# Interface edits in a minibinder against ribosomal protein uS4

Target, small ribosomal subunit protein uS4: MESKYVLAKIRKSARELLTLDDKDPRRLFGGSALLRRLVRVGVLPEDRMKLDFVLGLKIEDFLERRLQTQVFKLGLARSIHHARVLIRQRHIRVRKQMVNCPGFMVRLDSGKHIEYSTTSPYGCGRPGRVKRKKERKAQGGDDENGSDEE

Starting binder, 91 residues: SNMTPEEVMDALKRSLASMDRSVERQKETIKRMRAAKAAGDKEEEAAANALFDRLNARAQADLQEIYRLLDIADPDEELFNRLFFAVFSNQ

Backbone model:
Amino acid sequence: MESKYVLAKIRKSARELLTLDDKDPRRLFGGSALLRRLVRVGVLPEDRMKLDFVLGLKIEDFLERRLQTQVFKLGLARSIHHARVLIRQRHIRVRKQMVNCPGFMVRLDSGKHIEYSTTSPYGCGRPGRVKRKKERKAQGGDDENGSDEE
Amino acid sequence: SNMTPEEVMDALKRSLASMDRSVERQKETIKRMRAAKAAGDKEEEAAANALFDRLNARAQADLQEIYRLLDIADPDEELFNRLFFAVFSNQ
């Protein structure tokens, strides 16, 4: 579970800002900061950047941003459950880092960095020894690491 | 847990309905808070704020229950997919 995107905390912040006077600088600047953060995460669309819409955020807005959902929508998995299995079996990386939590919240700028990891026993995301050797020969041998111990 | 698929789906529906109800009530407490603040009624403002916090905790508990149900359904691909998409179709 991603506690930093806990819906309860977001609603509490929205209440504090909505109860301030409409012209209060805290509401103007704090509200803008909250709205921009929610848009960056992807739970709030840009055309709904008002504090009133923050109270209306629903669980599916957050489930949409789960790594499981994004893996499925990117076509890396055949179903939502298959995406969960792939993630738990450590086949998925986000920004080159292995993530095995299906509930990891993917920010909009991270979505393009979701990819398969290879099942290498060394955890470096490479194809197997035979496949790397074949790829190096096809590409002119520019992969020089010590992966030839097969 | 020893929940049947029907029990899991029923628990999901209850948690979604409870969450939706809490959210609507939170909107009303904001109206109460604003009215109390305009009237200078500190006691009513504190009461509305306390109710908001109780509703917020309930909504958070409903969210946790939904995630727990997803975890219970994890070994059953068909149930998990039904449960996950039921959340999206509730809205």

The site was mostly helical. Binder helices 1 and 2 faced a basic stretch around target Arg11 and Arg15. Helices 2 and 3 covered hydrophobic target residues Ile59 and Leu63, and helix 3 extended over target Gln68, Phe72, Ile80, His81 and Arg84.

All structures and binding outcomes were computed predictions, not laboratory measurements. Each mutant was built on and compared with the parent sequence, meaning the best design up to that point. Edits always refer to binder residues.

## 1. p.Gln26Glu/p.Phe80Arg

Gln26 in helix 1 only grazed target Arg11, whereas Phe80 in helix 3 lay against target Gln68, Ile80, His81 and Arg84. When assessed, the mutant was predicted to underperform the parent sequence by a wide margin and was dropped. No reliable binding arrangement emerged. Replacing a packed ring with a positive charge beside target Arg84 may have been responsible, although the edits were not separated.

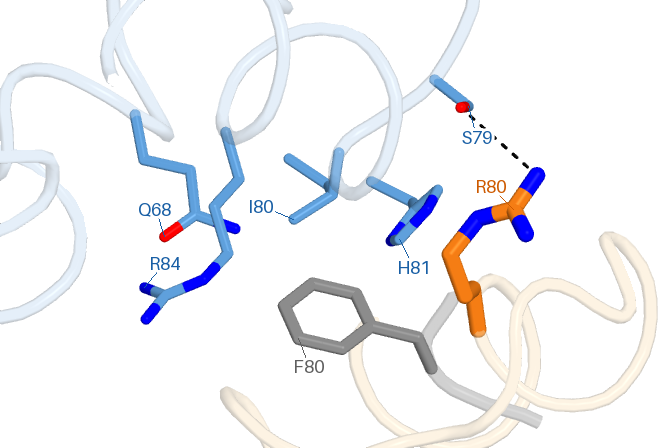
The p.Phe80Arg edit, with the old side chain in gray, the new one in orange, and target Gln68, Ile80, His81 and Arg84 in blue. The close-ups each come from a single predicted structure, whose polar contacts are dashed; the text goes by what most predictions agree on, which may be fewer bonds.

## 2. p.Gln60Met/p.Phe84Tyr

Gln60 in helix 2 touched target Ala8, and Phe84 in helix 3 touched target Ile80. For predicted binding, the pair was neutral and was not kept. Met60 met target Lys4 and Tyr5, while Tyr84 stayed on target Ile80 and hydrogen-bonded to target Arg66. Binder Asn56 lost its packing against target Ala8, so gains and losses may have cancelled.

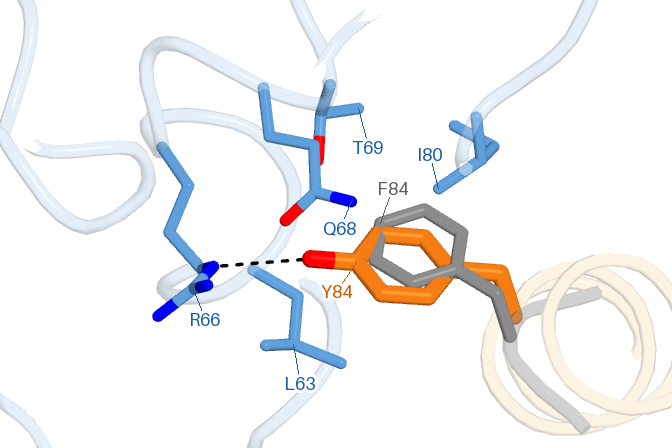
The p.Phe84Tyr edit beside target Leu63, Arg66, Gln68 and Ile80.

## 3. p.Phe52Trp/p.Glu77Thr

Phe52 in helix 2 sat among target Arg11, Arg15 and Leu55. Glu77 in helix 3 hydrogen-bonded to target Ser79 and touched target His81. The edits were predicted to leave the binder attached far less tightly and were discarded. The complex could not be modelled with confidence. Tryptophan may have been too bulky, but a cost from shortening residue 77 could not be excluded.

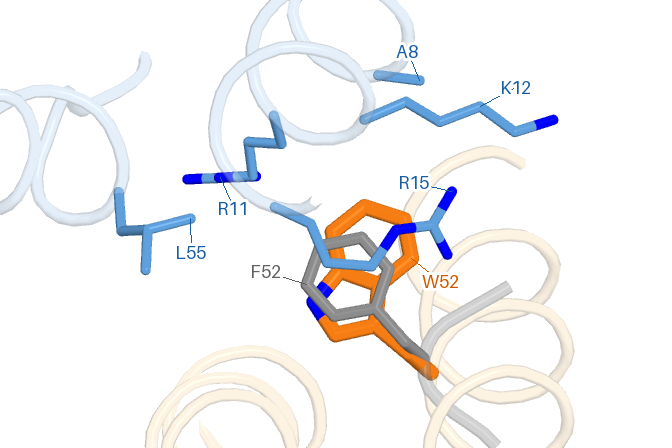
The p.Phe52Trp edit, overlaid on the parent pose, with target Arg11, Arg15 and Leu55.

## 4. p.Phe80Tyr

The Phe80 ring rested on target Gln68, Ile80, His81 and Arg84. Relative to the parent sequence, the edit made the predicted interaction much stronger, and it was carried forward. Tyr80 preserved that packing and added hydrogen bonds to target Gln68 and Arg84. Nearby, binder Asp74 gained a hydrogen bond to target His81. The hydroxyl probably satisfied polar groups around the ring without sacrificing its fit.

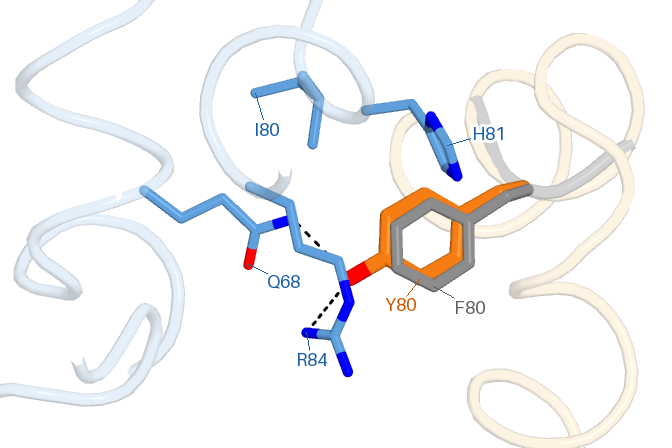
The p.Phe80Tyr edit, overlaid in the mutant pose, with target Gln68, Ile80, His81 and Arg84.

## 5. p.Asp53Met

Asp53 in helix 2 formed a salt bridge with target Arg15. On assessment, the mutant was predicted to perform like the parent sequence, which was retained. Met53 leaned against target Lys12, and binder Asp71 gained a salt bridge with target Arg84. The original charge pair therefore appeared replaceable, perhaps because the new contacts compensated.

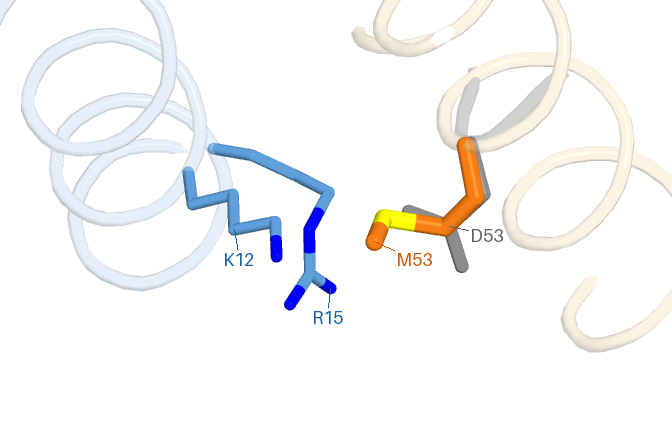
The p.Asp53Met edit beside target Lys12 and Arg15.

## 6. p.Phe52Asp/p.Val87Ser

Phe52 contacted target Arg11, Arg15 and Leu55, and Val87 in helix 3 contacted target Glu60 and Leu63. For modelled binding, the pair was highly detrimental and was rejected. Asp52 formed a salt bridge with target Arg15, but Ser87 had no lasting partner. The binder shifted, separating its Ile66 and Tyr67 from target Ile59 and Leu63, respectively. New charge pairing apparently could not replace the nonpolar packing removed by the two edits.

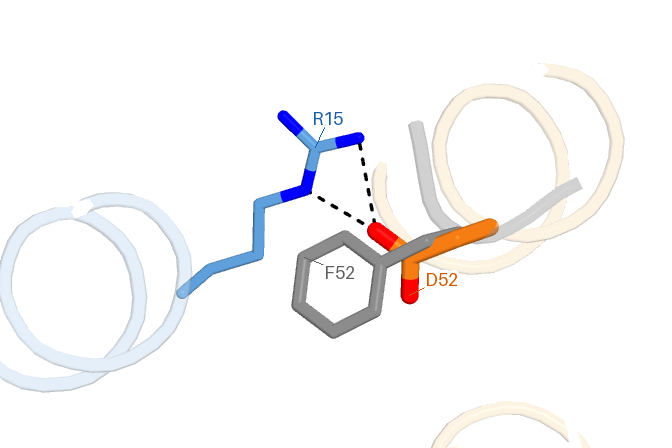
The p.Phe52Asp edit, overlaid in the mutant pose, with target Arg15.

## 7. p.Asn49Glu

Asn49 in helix 2 hydrogen-bonded to target Arg15. The edit was predicted to leave binding about as tight as before and was not adopted. Glu49 lay against that arginine and formed a salt bridge with it, while binder Phe52 lost contact with target Leu55. The charge may have added little because binder Asp53 already paired with the same arginine.

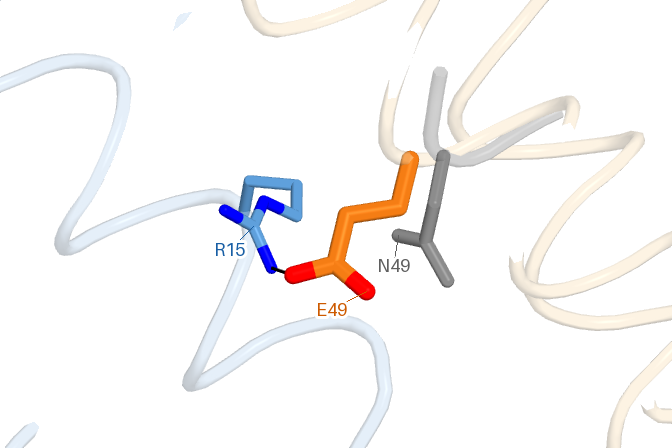
The p.Asn49Glu edit beside target Arg15.

## 8. p.Asp53Gly/p.Phe85Ile

Asp53 paired with target Arg15, and Phe85 in helix 3 covered target Phe72 and Ile80. Relative to the parent sequence, the edits weakened the computed interaction and were dropped. Gly53 scarcely reached target Arg15, and Ile85 made no persistent contact. Since methionine had been tolerated at position 53, the lost salt bridge alone seemed an unlikely cause. Lost aromatic packing, glycine's tendency to destabilize helices, or both were more plausible.

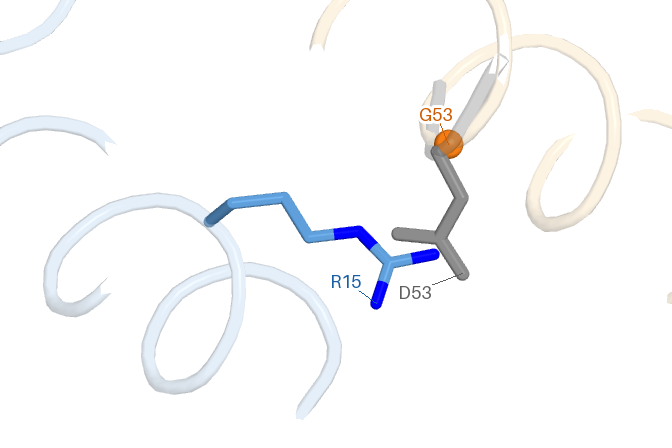
The p.Asp53Gly edit, overlaid in the mutant pose, with target Arg15.

## 9. p.Phe52Val/p.Gln60Leu

Phe52 spanned target Arg11, Arg15 and Leu55, while Gln60 only brushed target Ala8. When assessed, the mutant was predicted to fall far short of the parent sequence and was set aside. Val52 reached only target Arg15, and Leu60 settled against target Ala8. The smaller reach of valine was the likelier cause, although neither edit was tested alone.

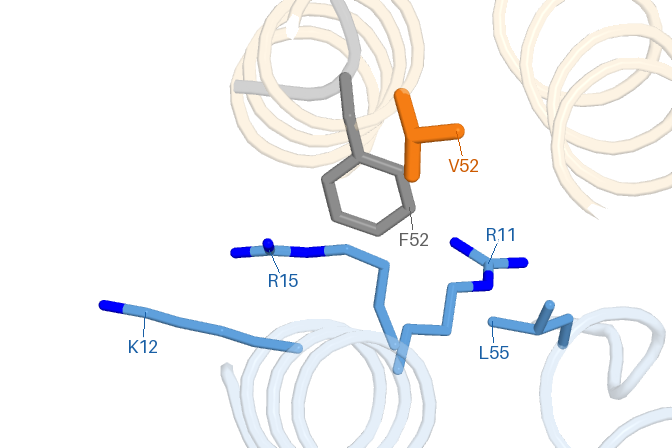
The p.Phe52Val edit among target Arg11, Lys12, Arg15 and Leu55.

## 10. p.Gln60Glu

Gln60 made only marginal contact with target Ala8. For predicted binding, the edit was neutral, and the parent sequence stood. Glu60 touched target Ala8 but formed no salt bridge of its own, which suggested that a negative charge here was poorly placed to use the target's basic residues.

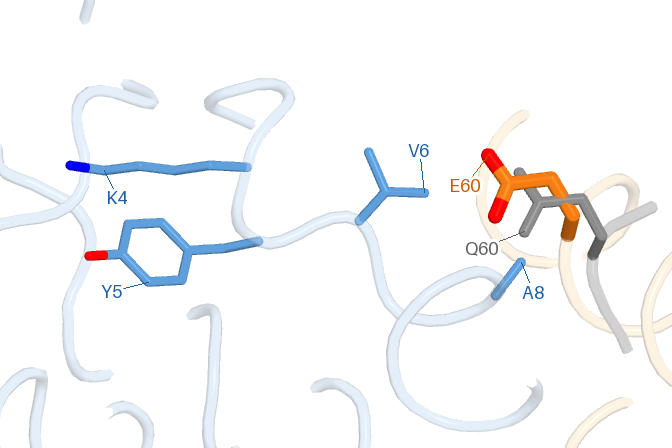
The p.Gln60Glu edit near target Lys4, Tyr5, Val6 and Ala8.

## 11. p.Met19Glu/p.Asn81Glu

Met19 in helix 1 touched target Ile59, and Asn81 in helix 3 hydrogen-bonded to the backbone of target His81. The edits were predicted to tighten binding, and both entered the parent sequence. Glu19 formed a salt bridge with target Arg11, and binder Asp20 gained one with target Lys58. Glu81 lay against target Ile80 and His81 and bonded to the backbone of each. Better charge matching or the added backbone bonding could have explained the gain.

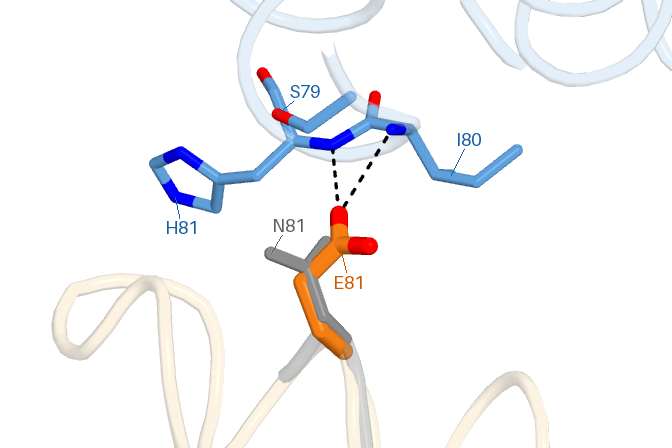
The p.Asn81Glu edit beside target Ser79, Ile80 and His81.

## 12. p.Asn56Asp

Asn56 in helix 2 rested on target Ala8 and hydrogen-bonded to its backbone. Relative to the parent sequence, the edit made the modelled interaction much weaker and was rejected. Asp56 touched target Lys12 instead, and binder Phe52 lost contact with target Arg11. Asparagine can donate a hydrogen bond to a backbone carbonyl and aspartate cannot, which probably explained the cost of such a similarly shaped replacement.

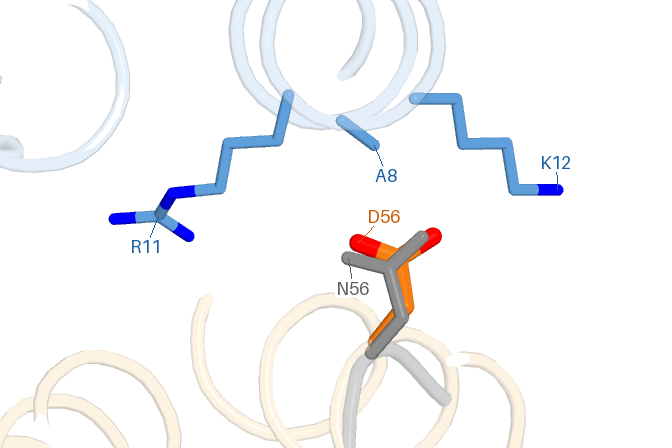
The p.Asn56Asp edit near target Ala8, Arg11 and Lys12.

## 13. p.Phe52Tyr

In this parent sequence, Phe52 lay against target Arg11 and Arg15. Assessment predicted comparable performance for the mutant, so phenylalanine stayed. Tyr52 kept both contacts, reached target Leu55 and hydrogen-bonded to the backbone of target Arg11. A six-membered aromatic ring appeared to suit this position, while the added bond may only have repaid the cost of stripping water from the hydroxyl.

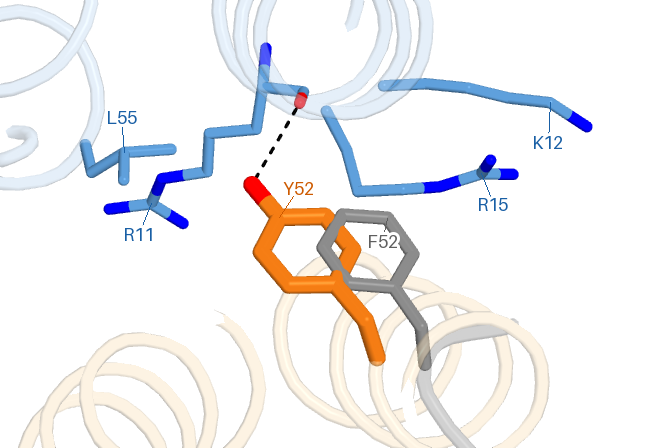
The p.Phe52Tyr edit among target Arg11, Lys12, Arg15 and Leu55.

## 14. p.Leu63Val/p.Phe88Leu

Binder Leu63 in helix 2 touched target Leu7 and Ile59, and Phe88 in helix 3 touched target Glu60, Leu63 and Glu64. For predicted binding, the pair was beneficial, and both edits were carried forward. Val63 retained target Ile59, and Leu88 retained target Leu63 and Glu64. Binder Glu19 gained packing against target Lys58 and Ile59 and a hydrogen bond to the latter's backbone. The smaller side chains may have allowed closer seating, but their separate contributions were unresolved.

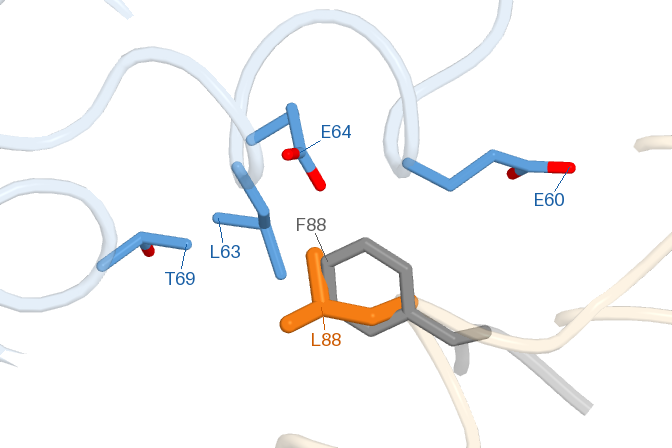
The p.Phe88Leu edit beside target Glu60, Leu63, Glu64 and Thr69.

## 15. p.Met33Leu/p.Asn90Arg

Met33 in helix 1 contacted target Arg15 and Thr19, and Asn90 in the terminal loop hydrogen-bonded to target Glu60. The mutant was predicted to bind about as tightly as the parent sequence and was not kept. Leu33 preserved the methionine's contacts. Arg90 formed a salt bridge with target Glu60 but also approached target Lys58, so repulsion may have offset attraction.

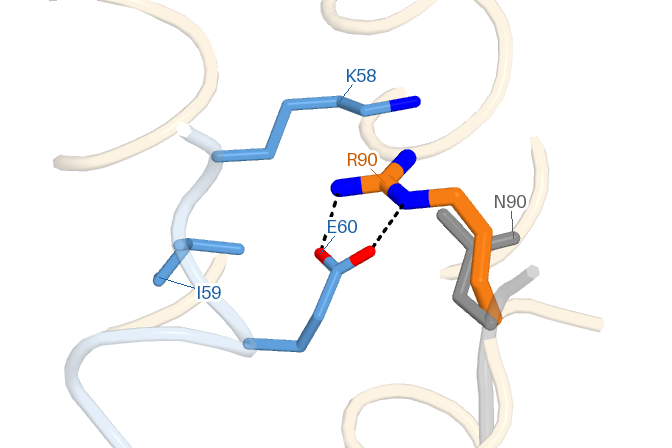
The p.Asn90Arg edit near target Lys58, Ile59 and Glu60.

## 16. p.Glu81Asn

This edit restored the starting residue in place of Glu81, which touched target Ser79 and Ile80 and bonded to the backbone of target Ile80 and His81. Relative to the parent sequence, the predicted interaction was neither stronger nor weaker, and glutamate stayed. Asn81 kept the backbone bonds and added a hydrogen bond to target Ser79, while binder Tyr80 lost its bond to target Arg84. Charge at position 81 thus seemed unnecessary, pointing to p.Met19Glu as the likelier source of the gain in mutant 11.

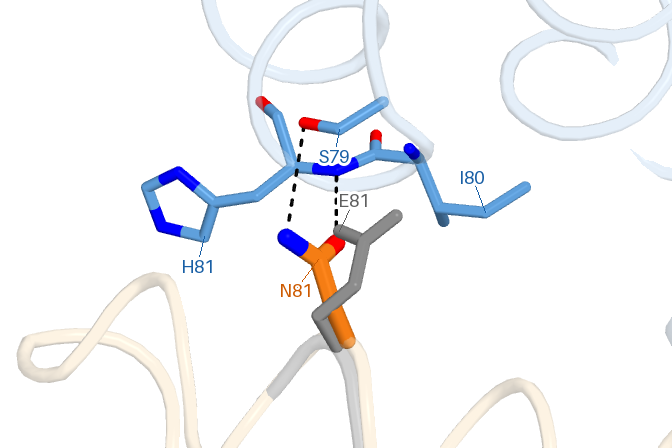
The p.Glu81Asn edit beside target Ser79, Ile80 and His81.

## Final design and target preferences

Mutant 14 was the best overall and was predicted to bind far better than the starting design, from which it differed by p.Met19Glu/p.Leu63Val/p.Phe80Tyr/p.Asn81Glu/p.Phe88Leu.

Final binder: SNMTPEEVMDALKRSLASEDRSVERQKETIKRMRAAKAAGDKEEEAAANALFDRLNARAQADVQEIYRLLDIADPDEELYERLFFAVLSNQ

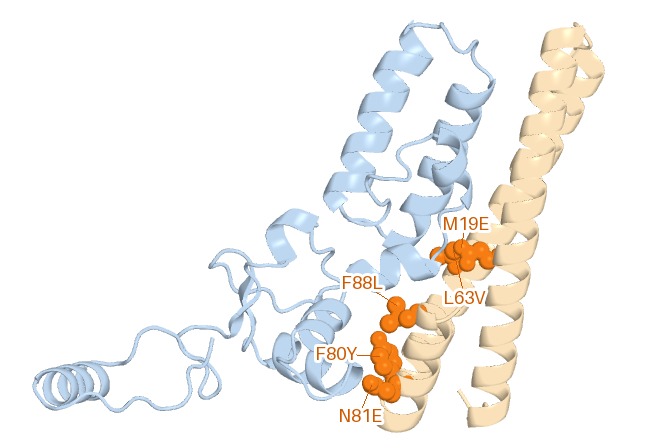
The final complex, with the target in pale blue, the binder in pale orange and side chains differing from the start as orange spheres.

On binder helix 3, the predictions most clearly favored tyrosine at position 80, which combined ring packing with hydrogen bonds to target Gln68 and Arg84. The best design also kept aromatic rings at 84 and 85 against target Ile80, and either glutamate or asparagine served at 81. Along the target's basic stretch, the predictions favored asparagine at binder position 56, phenylalanine or tyrosine at 52, and probably glutamate at 19. Around target Ile59 and Leu63, they favored modest nonpolar side chains, with binder Val63 and Leu88 introduced together and Val87 retained.

The clearest edit to avoid was aspartate at 56. Paired edits also argued, less directly, against arginine at 80, much smaller or larger residues at 52, serine at 87, and glycine at 53 combined with isoleucine at 85. Extra charges at 49, 60 and 90 brought no evident benefit. Overall, the predictions favored adding polar contacts only where the central aromatic packing and backbone hydrogen bonds remained intact.